Tuning a minibinder against a Hymenobacter STAS/SEC14 domain-containing protein

The most distinctive residue at this site is a tryptophan, whose broad indole ring sits on a helix alongside a histidine, a phenylalanine and a tyrosine. It belongs to the target, a STAS/SEC14 domain-containing protein from Hymenobacter, of which the sequence here may be just one domain.

Target sequence: MNLRHLCTAPHVKVYFDSWNNWLYIEWEGALTLPAVQYACLEVAQCFVKHAYPRVLNSDAQVTSLPWEVVPWLTKHFFPYLELAGIEQLAWVHAPVVRAFGLSAQVREQLPYLNIGVFADLENATSWLQQTNPAYEGSHVPLPRPVAGETLLAQAVVHFKQALAHQGIDAELAARP

The starting design was a 64-residue minibinder: MMSRKEARELYRLLFNELYERYSIRNGGKPLSKKERKIIRRLAKKVLVIISGPEDEEDIEDFDD

A model of the two together, with the target as the first chain:
């Protein structure tokens, strides 16, 4: 694992693993709906110029998750991830989080996304490493074709406008 | 604000992008009727997110 930091927002850090060539997303703390919405905007921006077909997502350090986050993610965020070209998602979940219900909803909404759910990072990493070695030996993110970049940039603009209308910013996202 | 004509054109672009991606995953083969239905549903969900229609029902006729 060789992590290059891409962004930080309240409750989330995003890295590129240049050794494995995948996106690593690490969540922590007591989440609120505004915090998740703001963090998802920052994550969405990471996909605009670069493709990350394999994603390692960990909420192992999350201490609470409000129920309102689940329908919001499935309706408003996970379709973005499909457009962004995610093919495999390894999902490490906290014991206190009901990731079972969320992963089932994602599978219903995104039937072509290959989702693995794990209790620990080692098993998630091993599972994700079994995928296509076409990315092997590359230490940089894949560039996104221009047409795809334009579509994702439009989605991010809409997302920013929606959050701005709701008064959701980094300060609100950081509040306990 | 996107016009309905502009939204219909964006839907076509989203569908074509998704179709090409899934065709490549299937070895370059044309997608089945069932697979195309799934992609149309997904393209409409993304269009609602991008363009701001209130729901998928408002754009259900974009497949015509």
């Amino acid at each position: 694992m060789n992590l290059r930091h891409l962004c930080t927002a309240p409750h989330v850090k995003v890295y590129f693993d240049s050794w494995n060539n995948w996106l690593y997303i690490e969540w922590e703390g007591a989440l609120t709906l505004p915090a998740v919405q703001y963090a998802c905007l920052e994550v969405a921006q990471c996909f605009v110029k670069h493709a990350y077909p394999r994603v390692l997502n960990s909420d192992a350090q999350v201490t609470s998750l409000p129920w309102e986050v689940v329908p919001w993610l499935t309706k408003h965020f996970f379709p973005y991830l499909e457009l962004a070209g995610i093919e495999q998602l390894a999902w490490v979940h906290a014991p206190v989080v009901r990731a079972f219900g969320l992963s089932a909803q994602v599978r219903e909404q995104l039937p072509y996304l290959n989702i693995g759910v794990f209790a620990d990072l080692e098993n998630a990493t091993s599972w994700l490493q079994q995928t296509n070695p076409a990315y092997e030996g590359s230490h940089v993110p894949l560039p996104r074709p221009v047409a795809g970049e334009t579509l994702l940039a439009q989605a991010v603009v809409h997302f920013k406008q929606a959050l701005a209308h709701q008064g959701i910013d980094a300060e609100l996202a950081a509040r306990p | 604000m996107m016009s309905r004509k502009e939204a219909r054109e964006l839907y076509r672009l989203l569908f074509n992008e998704l179709y090409e991606r899934y065709s490549i995953r299937n070895g370059g083969k044309p997608l089945s009727k069932k697979e195309r239905k799934i992609i149309r549903r997904l393209a409409k969900k993304v269009l609602v997110i991008i363009s701001g229609p209130e729901d998928e029902e408002d754009i259900e006729d974009f497949d015509d």

All structures and binding changes below are a model's predictions, and none was observed experimentally. A script chose the mutations, making each candidate from the best design so far, which I call the template. Mutated positions always belong to the binder, and the residues they contact belong to the target.

Candidate 1 carried Lys45Arg and Ile49Ala, both in the binder's second helix, and was predicted to strengthen binding greatly. The model had been unable to place the starting design reliably. Now Arg45 lay against the target's Pro79 and Gln109, hydrogen bonding to both the side chain and backbone of Gln109, while Ala49 sat against His76 and Pro79 with a backbone hydrogen bond to His76. Arginine's branched tip can reach several acceptors at once, which may have helped, though the two mutations were not tested separately. This became the template.

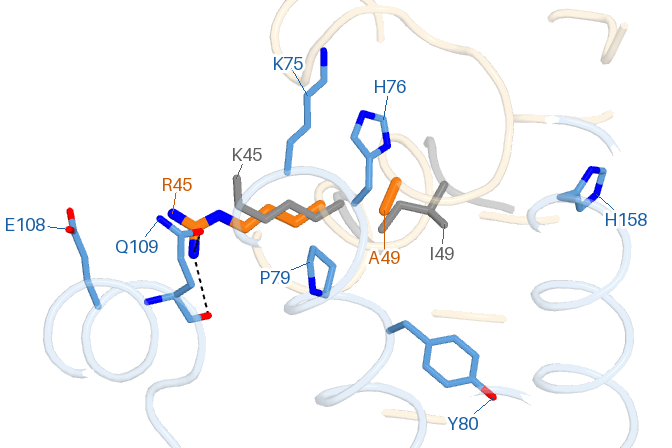
Ile49Ala and Lys45Arg near the target's His76, Pro79 and Gln109, with old side chains gray, new ones orange and target residues blue. Here and below, any dashes link polar atoms that lie close in one sampled model; some don't hold up in repeat predictions, and the text doesn't count them.

Candidate 2 changed the first helix with Leu14Met, Glu17His and Tyr22Gln, which were predicted to improve binding. Met14 kept the contact with Leu83. His17 stayed against Leu151 and added a hydrogen bond to the Leu83 backbone, something a charged glutamate cannot donate. Gln22 still met Tyr112 but gave up the tyrosine's hydrogen bond to Glu82. Binder Arg21 also no longer sat close to the like-charged target Arg144, another possible benefit. All three mutations were carried forward.

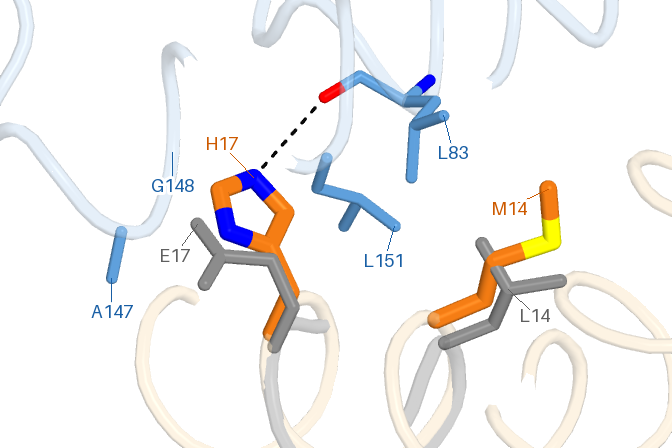
Glu17His and Leu14Met with the target's Leu83, Gly148 and Leu151.

Candidate 3, with Gln22Met, Val48Ala and Ala49Glu, was far less likely to bind, by the model. No dependable bound arrangement emerged. Val48 had only grazed Lys75 and His76, but Ala49 had been tucked against His76 and Pro79, so one plausible cost was putting a charge beside a largely nonpolar patch.

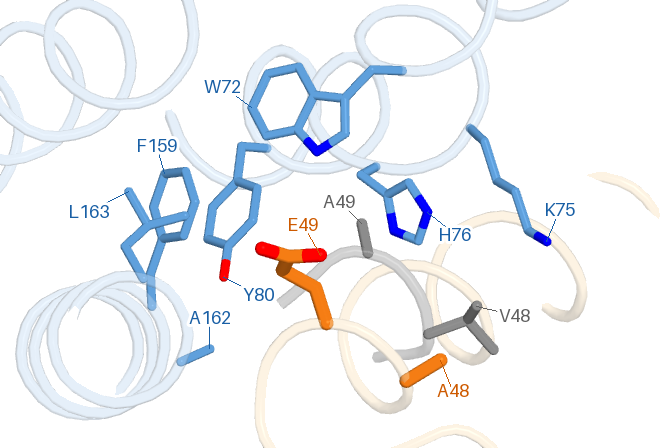
Ala49Glu and Val48Ala near the target's Trp72, His76, Tyr80 and Phe159.

Candidate 4 combined Met2Thr, Arg21Lys and Gln22Trp, and was predicted to weaken binding. Arg21 had formed a salt bridge with Glu82 and hydrogen bonds to the Glu82 and Leu83 backbone, whereas lysine kept only the contact with Gly85. Thr2, near the binder's N-terminus, let go of His158. Trp22 added contacts with Glu82 and Pro111, apparently too little compensation, and binder Arg45 lost Gln109.

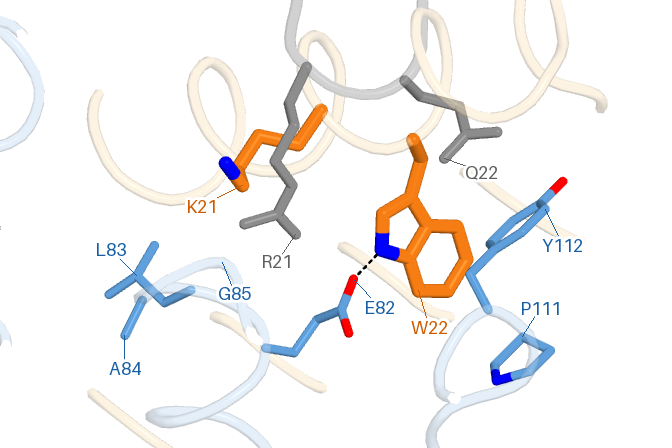
Arg21Lys and Gln22Trp with the target's Glu82, Gly85, Pro111 and Tyr112.

For candidate 5, Ile38Glu and Arg45Gln in the second helix left predicted binding essentially unchanged. Glu38 hardly reached Tyr112, where isoleucine had rested, and Gln45 kept Pro79 but lost Gln109. Small gains elsewhere, such as binder Leu10 meeting Gln154, may have balanced this. Arginine thus seemed replaceable at position 45, but the template stayed as it was.

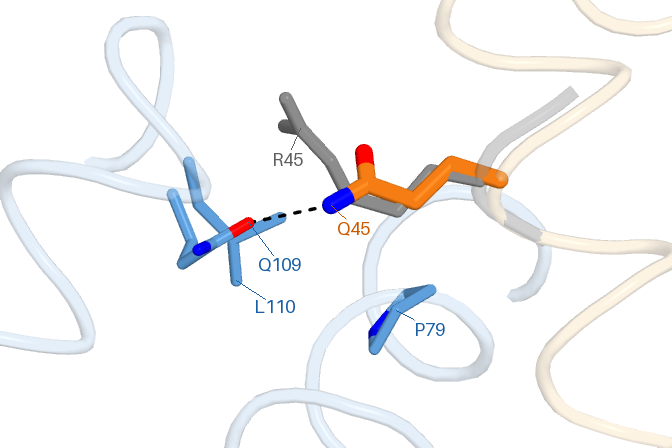
Arg45Gln beside the target's Pro79, Gln109 and Leu110.

Candidate 6 brought Arg21Val, Leu42His and Val48Ala, and was predicted to impair binding severely. Short, nonpolar Val21 could make none of arginine's polar contacts with Glu82 and Leu83. His42, in the second helix, leaned on Tyr112 where leucine had met Glu82, and Ala48 had no lasting contact. A new salt bridge from binder Arg45 to Glu82 did not make up the difference.

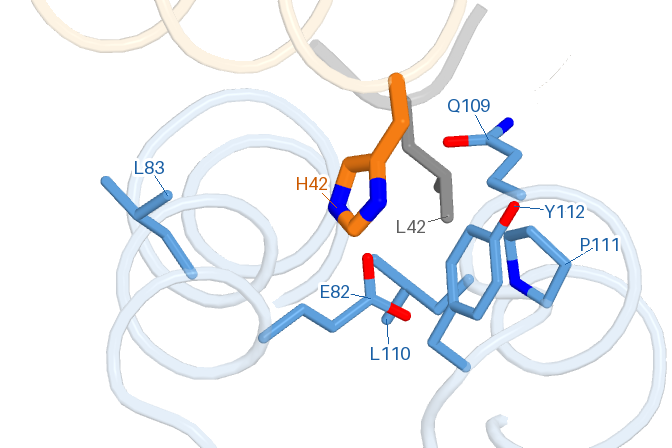
Leu42His among the target's Glu82, Gln109, Pro111 and Tyr112.

With Met14Ile, Ala49Phe and Ser51Thr, candidate 7 was less likely to bind, by the model. Phe49 reached well beyond alanine into an aromatic cluster of Trp72, His76, Phe77, Tyr80 and Phe159, chemically good company for a phenyl ring. However, Ile14 only skimmed Leu83, and Thr51 largely lost serine's contacts with His158 and Ala162. Those losses may have outweighed any gain from the ring.

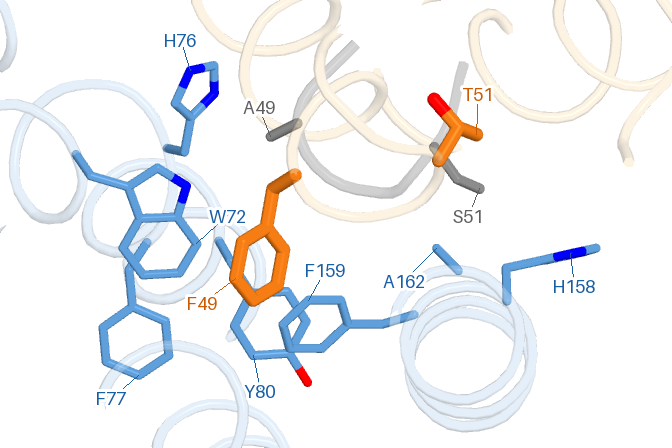
Ala49Phe and Ser51Thr with the target's Trp72, Tyr80, His158, Phe159 and Ala162.

Candidate 8 contained Met2Leu, Ala49Phe and Ile50Met, which were predicted to weaken binding sharply. The model found no convincing placement. In the template, Met2 touched His158, while Ile50, late in the second helix, sat on Ala155 and His158 and made a backbone-to-backbone hydrogen bond with Phe159. Since Phe49 had been accommodated in candidate 7, I would suspect the other mutations or the combination.

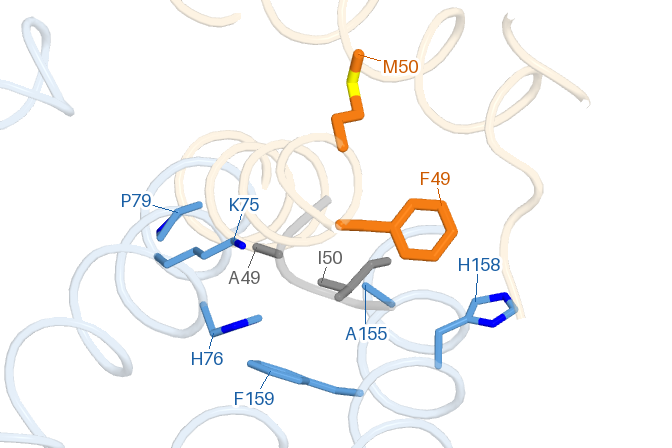
Ile50Met and Ala49Phe laid onto the earlier design's pose, near the target's His76, Ala155, His158 and Phe159.

Met2Phe, Leu13Ile and Arg25Glu made candidate 9 much less likely to bind, by the model. Its position on the target was uncertain too. Leu13 had been marginal to the interface, but Arg25, in the first helix, had formed a salt bridge with Glu87. Reversing that charge would put two acids together, a reasonable suspect alongside the change to Met2 at His158.

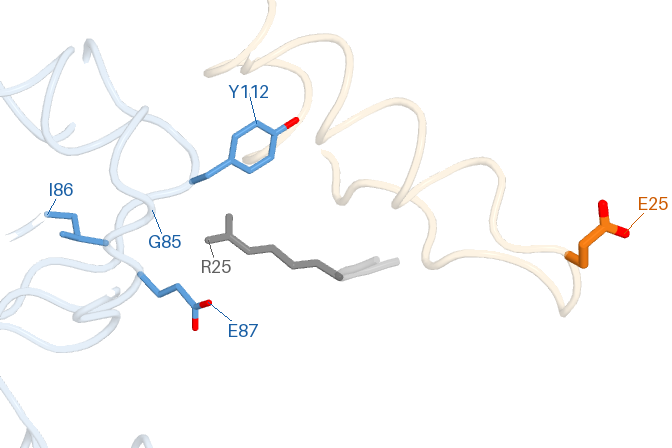
Arg25Glu laid onto the earlier design's pose, beside the target's Gly85, Ile86 and Glu87.

Candidate 10 had Leu13Ile, Val46Phe and Val48Thr, and was predicted to impair binding heavily. There was again no trustworthy complex to inspect. Of the replaced residues, only Val46 had been firmly engaged, facing Pro79 and Leu83 from the second helix. A phenyl ring may have been too large for that space.

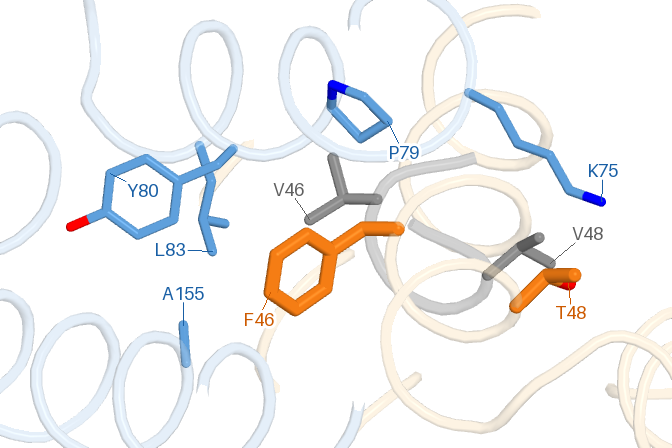
Val46Phe and Val48Thr near the target's Lys75, Pro79, Tyr80 and Leu83.

In candidate 11, Arg21Lys, Ile39Met and Leu42Gly were predicted to weaken binding greatly. Lys21 kept a hydrogen bond to the Glu82 backbone but lost the salt bridge, and binder Arg25 lost Glu87. Met39 stayed as distant from Tyr112 as isoleucine had been. Gly42 gave up most of leucine's contact with Glu82, and because glycine favors flexibility, it may also have loosened the second helix.

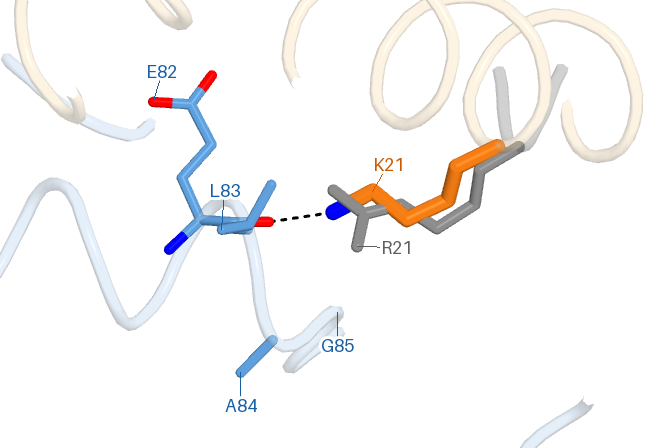
Arg21Lys beside the target's Glu82, Leu83, Ala84 and Gly85.

Candidate 12 introduced Arg21Gln, Gln22Phe and Ala49Arg, and was far less likely to bind, by the model. Gln21 lacked the salt bridge but hydrogen bonded to the Glu82 and Gly85 backbone, and Phe22 kept the Tyr112 contact. Arg49 lost alanine's hold on His76 and lay against Lys75 and Pro79, placing positive charge beside positive charge. That could have hurt, as could binder Arg45 no longer resting on Gln109.

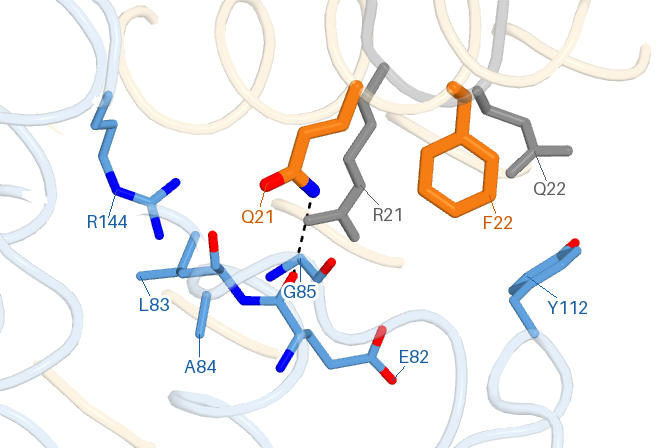
Arg21Gln and Gln22Phe with the target's Glu82, Gly85, Tyr112 and Arg144.

Candidate 13 carried Arg25Tyr, Ile38Val and Leu42Pro, a set predicted to impair binding drastically. The model could not settle on a bound position. Tyrosine could not reproduce the salt bridge to Glu87, and valine offered Tyr112 less surface. Proline lacks the backbone NH that a helix needs, so it may well have distorted the second helix opposite Glu82.

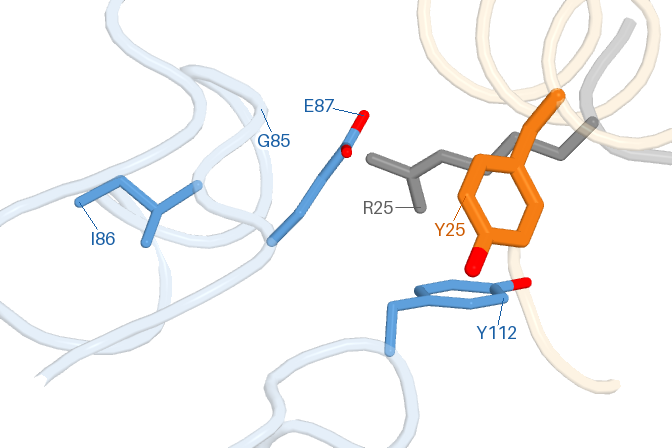
Arg25Tyr near the target's Gly85, Glu87 and Tyr112.

Arg21Leu, Glu35Lys and Leu42Gln, in candidate 14, were predicted to weaken binding. Leu21 only brushed Glu82, Leu83 and Gly85, and its side chain had no donor for their backbone oxygens. Gln42 added a hydrogen bond to Glu82, perhaps a partial replacement. Position 35, in the second helix, hardly touched Tyr112 with either charge.

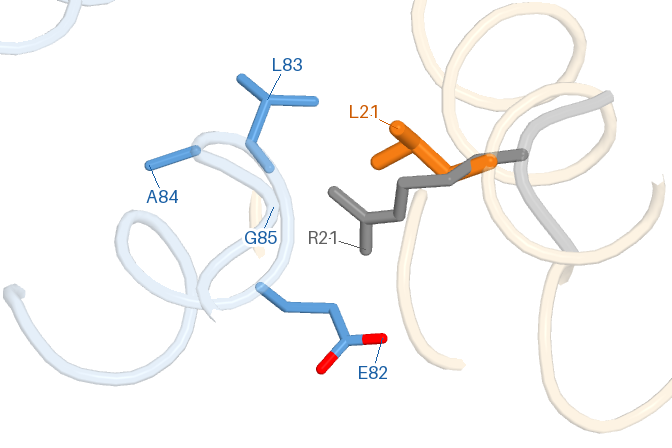
Arg21Leu with the target's Glu82, Leu83 and Gly85.

Candidate 15 combined Arg21Val, Ile38Met and Val46Tyr, and was much less likely to bind, by the model. Val21 again made no lasting contact, while Met38 retained Tyr112. Tyr46 kept Leu83 but traded Pro79 for Tyr80 and Ala155. Binder Gln22 lost Tyr112 and Arg45 no longer rested on Gln109, so the bulky ring may have shifted how the helices sat.

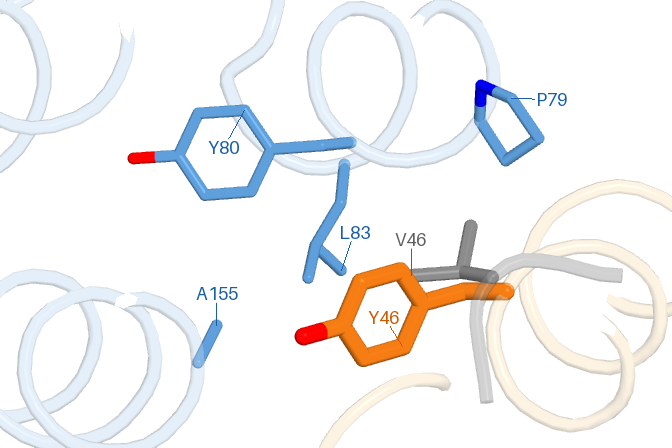
Val46Tyr among the target's Pro79, Tyr80, Leu83 and Ala155.

Candidate 16 had Leu13Gln, Ala49Phe and Gly52Leu, and was predicted to strengthen binding. Phe49 entered the same aromatic cluster as in candidate 7, this time with Met14 and Ser51 intact. In the loop after the second helix, where glycine had made no steady contact, Leu52 lay against Trp72, Phe159, Ala162 and Leu163. The two side chains plausibly covered one continuous hydrophobic patch. Gln13 remained peripheral, and binder Arg25 lost its salt bridge to Glu87. This became the template.

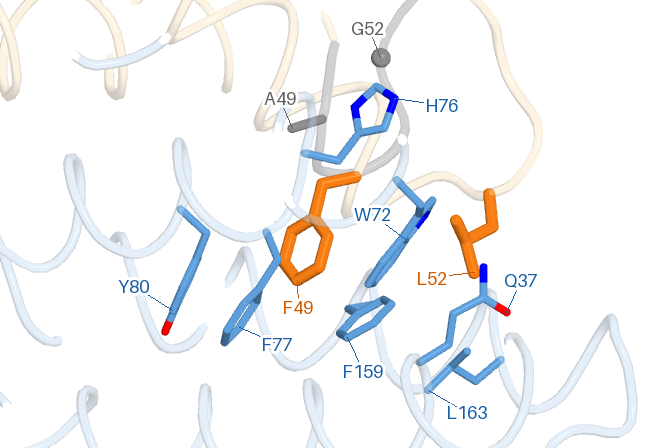
Ala49Phe and Gly52Leu with the target's Trp72, Phe77, Tyr80, Phe159 and Leu163.

In candidate 17, Gln13Leu, Met14Ile and Ile50His were predicted to impair binding severely. Position 13 stayed at the margin. Ile14 scarcely reached Leu83 and Leu151, both of which the longer methionine had covered. His50 kept Ala155 but lost His158 and Phe159, including the backbone hydrogen bond. Both helices therefore seemed to lose part of their footing.

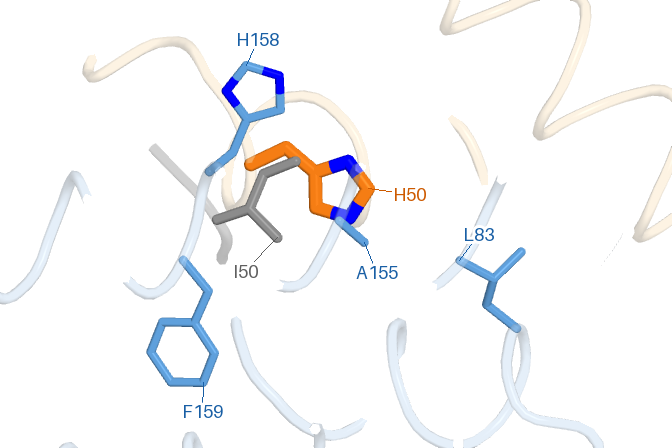
Ile50His beside the target's Ala155, His158 and Phe159.

Candidate 18, with Arg21Gln, Leu42Ile and Pro53Ala, was predicted to improve binding. Gln21 kept only the Glu82 backbone hydrogen bond from arginine's network, but binder Arg25 now bonded to the Gly85 backbone and regained its salt bridge with Glu87. Ile42 extended leucine's Pro79 contact to Glu82 and Tyr112, while Ala53 dropped a faint loop contact with Gln166. Gln21 had also appeared in candidate 12, so its effect probably depended on the accompanying mutations. All three were kept.

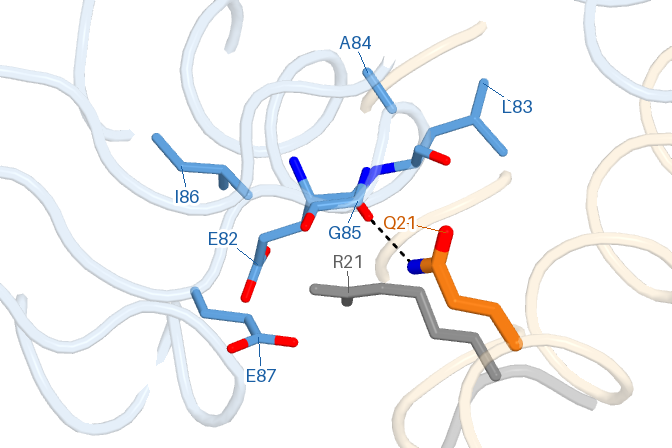
Arg21Gln with the target's Glu82, Gly85, Ile86 and Glu87.

That made candidate 18 the best design overall, far more likely to bind than the start, by the model, and with a confidently predicted interface. Its sequence was: MMSRKEARELYRQMFNHLYEQQSIRNGGKPLSKKERKIIRRIAKRVLVFISLAEDEEDIEDFDD

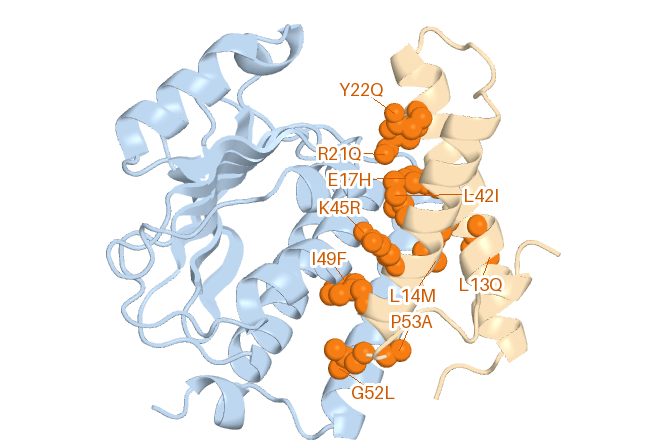
The whole final complex, with the target pale blue, the binder pale orange and side chains that differ from the start as orange spheres.

So what does this target want? Mutations always came in groups, so individual assignments remain inferences. The predictions favor a hydrophobic core on the binder's second helix and following loop: Phe49 in the aromatic cluster around Trp72, together with Leu52 on Phe159 and Leu163, and Ile50 on Ala155, His158 and Phe159. They favor compact aliphatic residues at 42 and 46 over Pro79, with Arg45 reaching Gln109, though glutamine was tolerated there. On the first helix, they favor Met14 and His17 against Leu83 and Leu151, a hydrogen bond donor such as glutamine or arginine at 21 for the Glu82 backbone, and Arg25 facing Glu87.

The predictions argue against charge at 49, aromatic bulk at 46, glycine or proline at 42, isoleucine at 14, nonpolar residues at 21, and replacing Ile50 or Arg25. Above all, they favor covering the target's hydrophobic patch while keeping polar partners for its loop.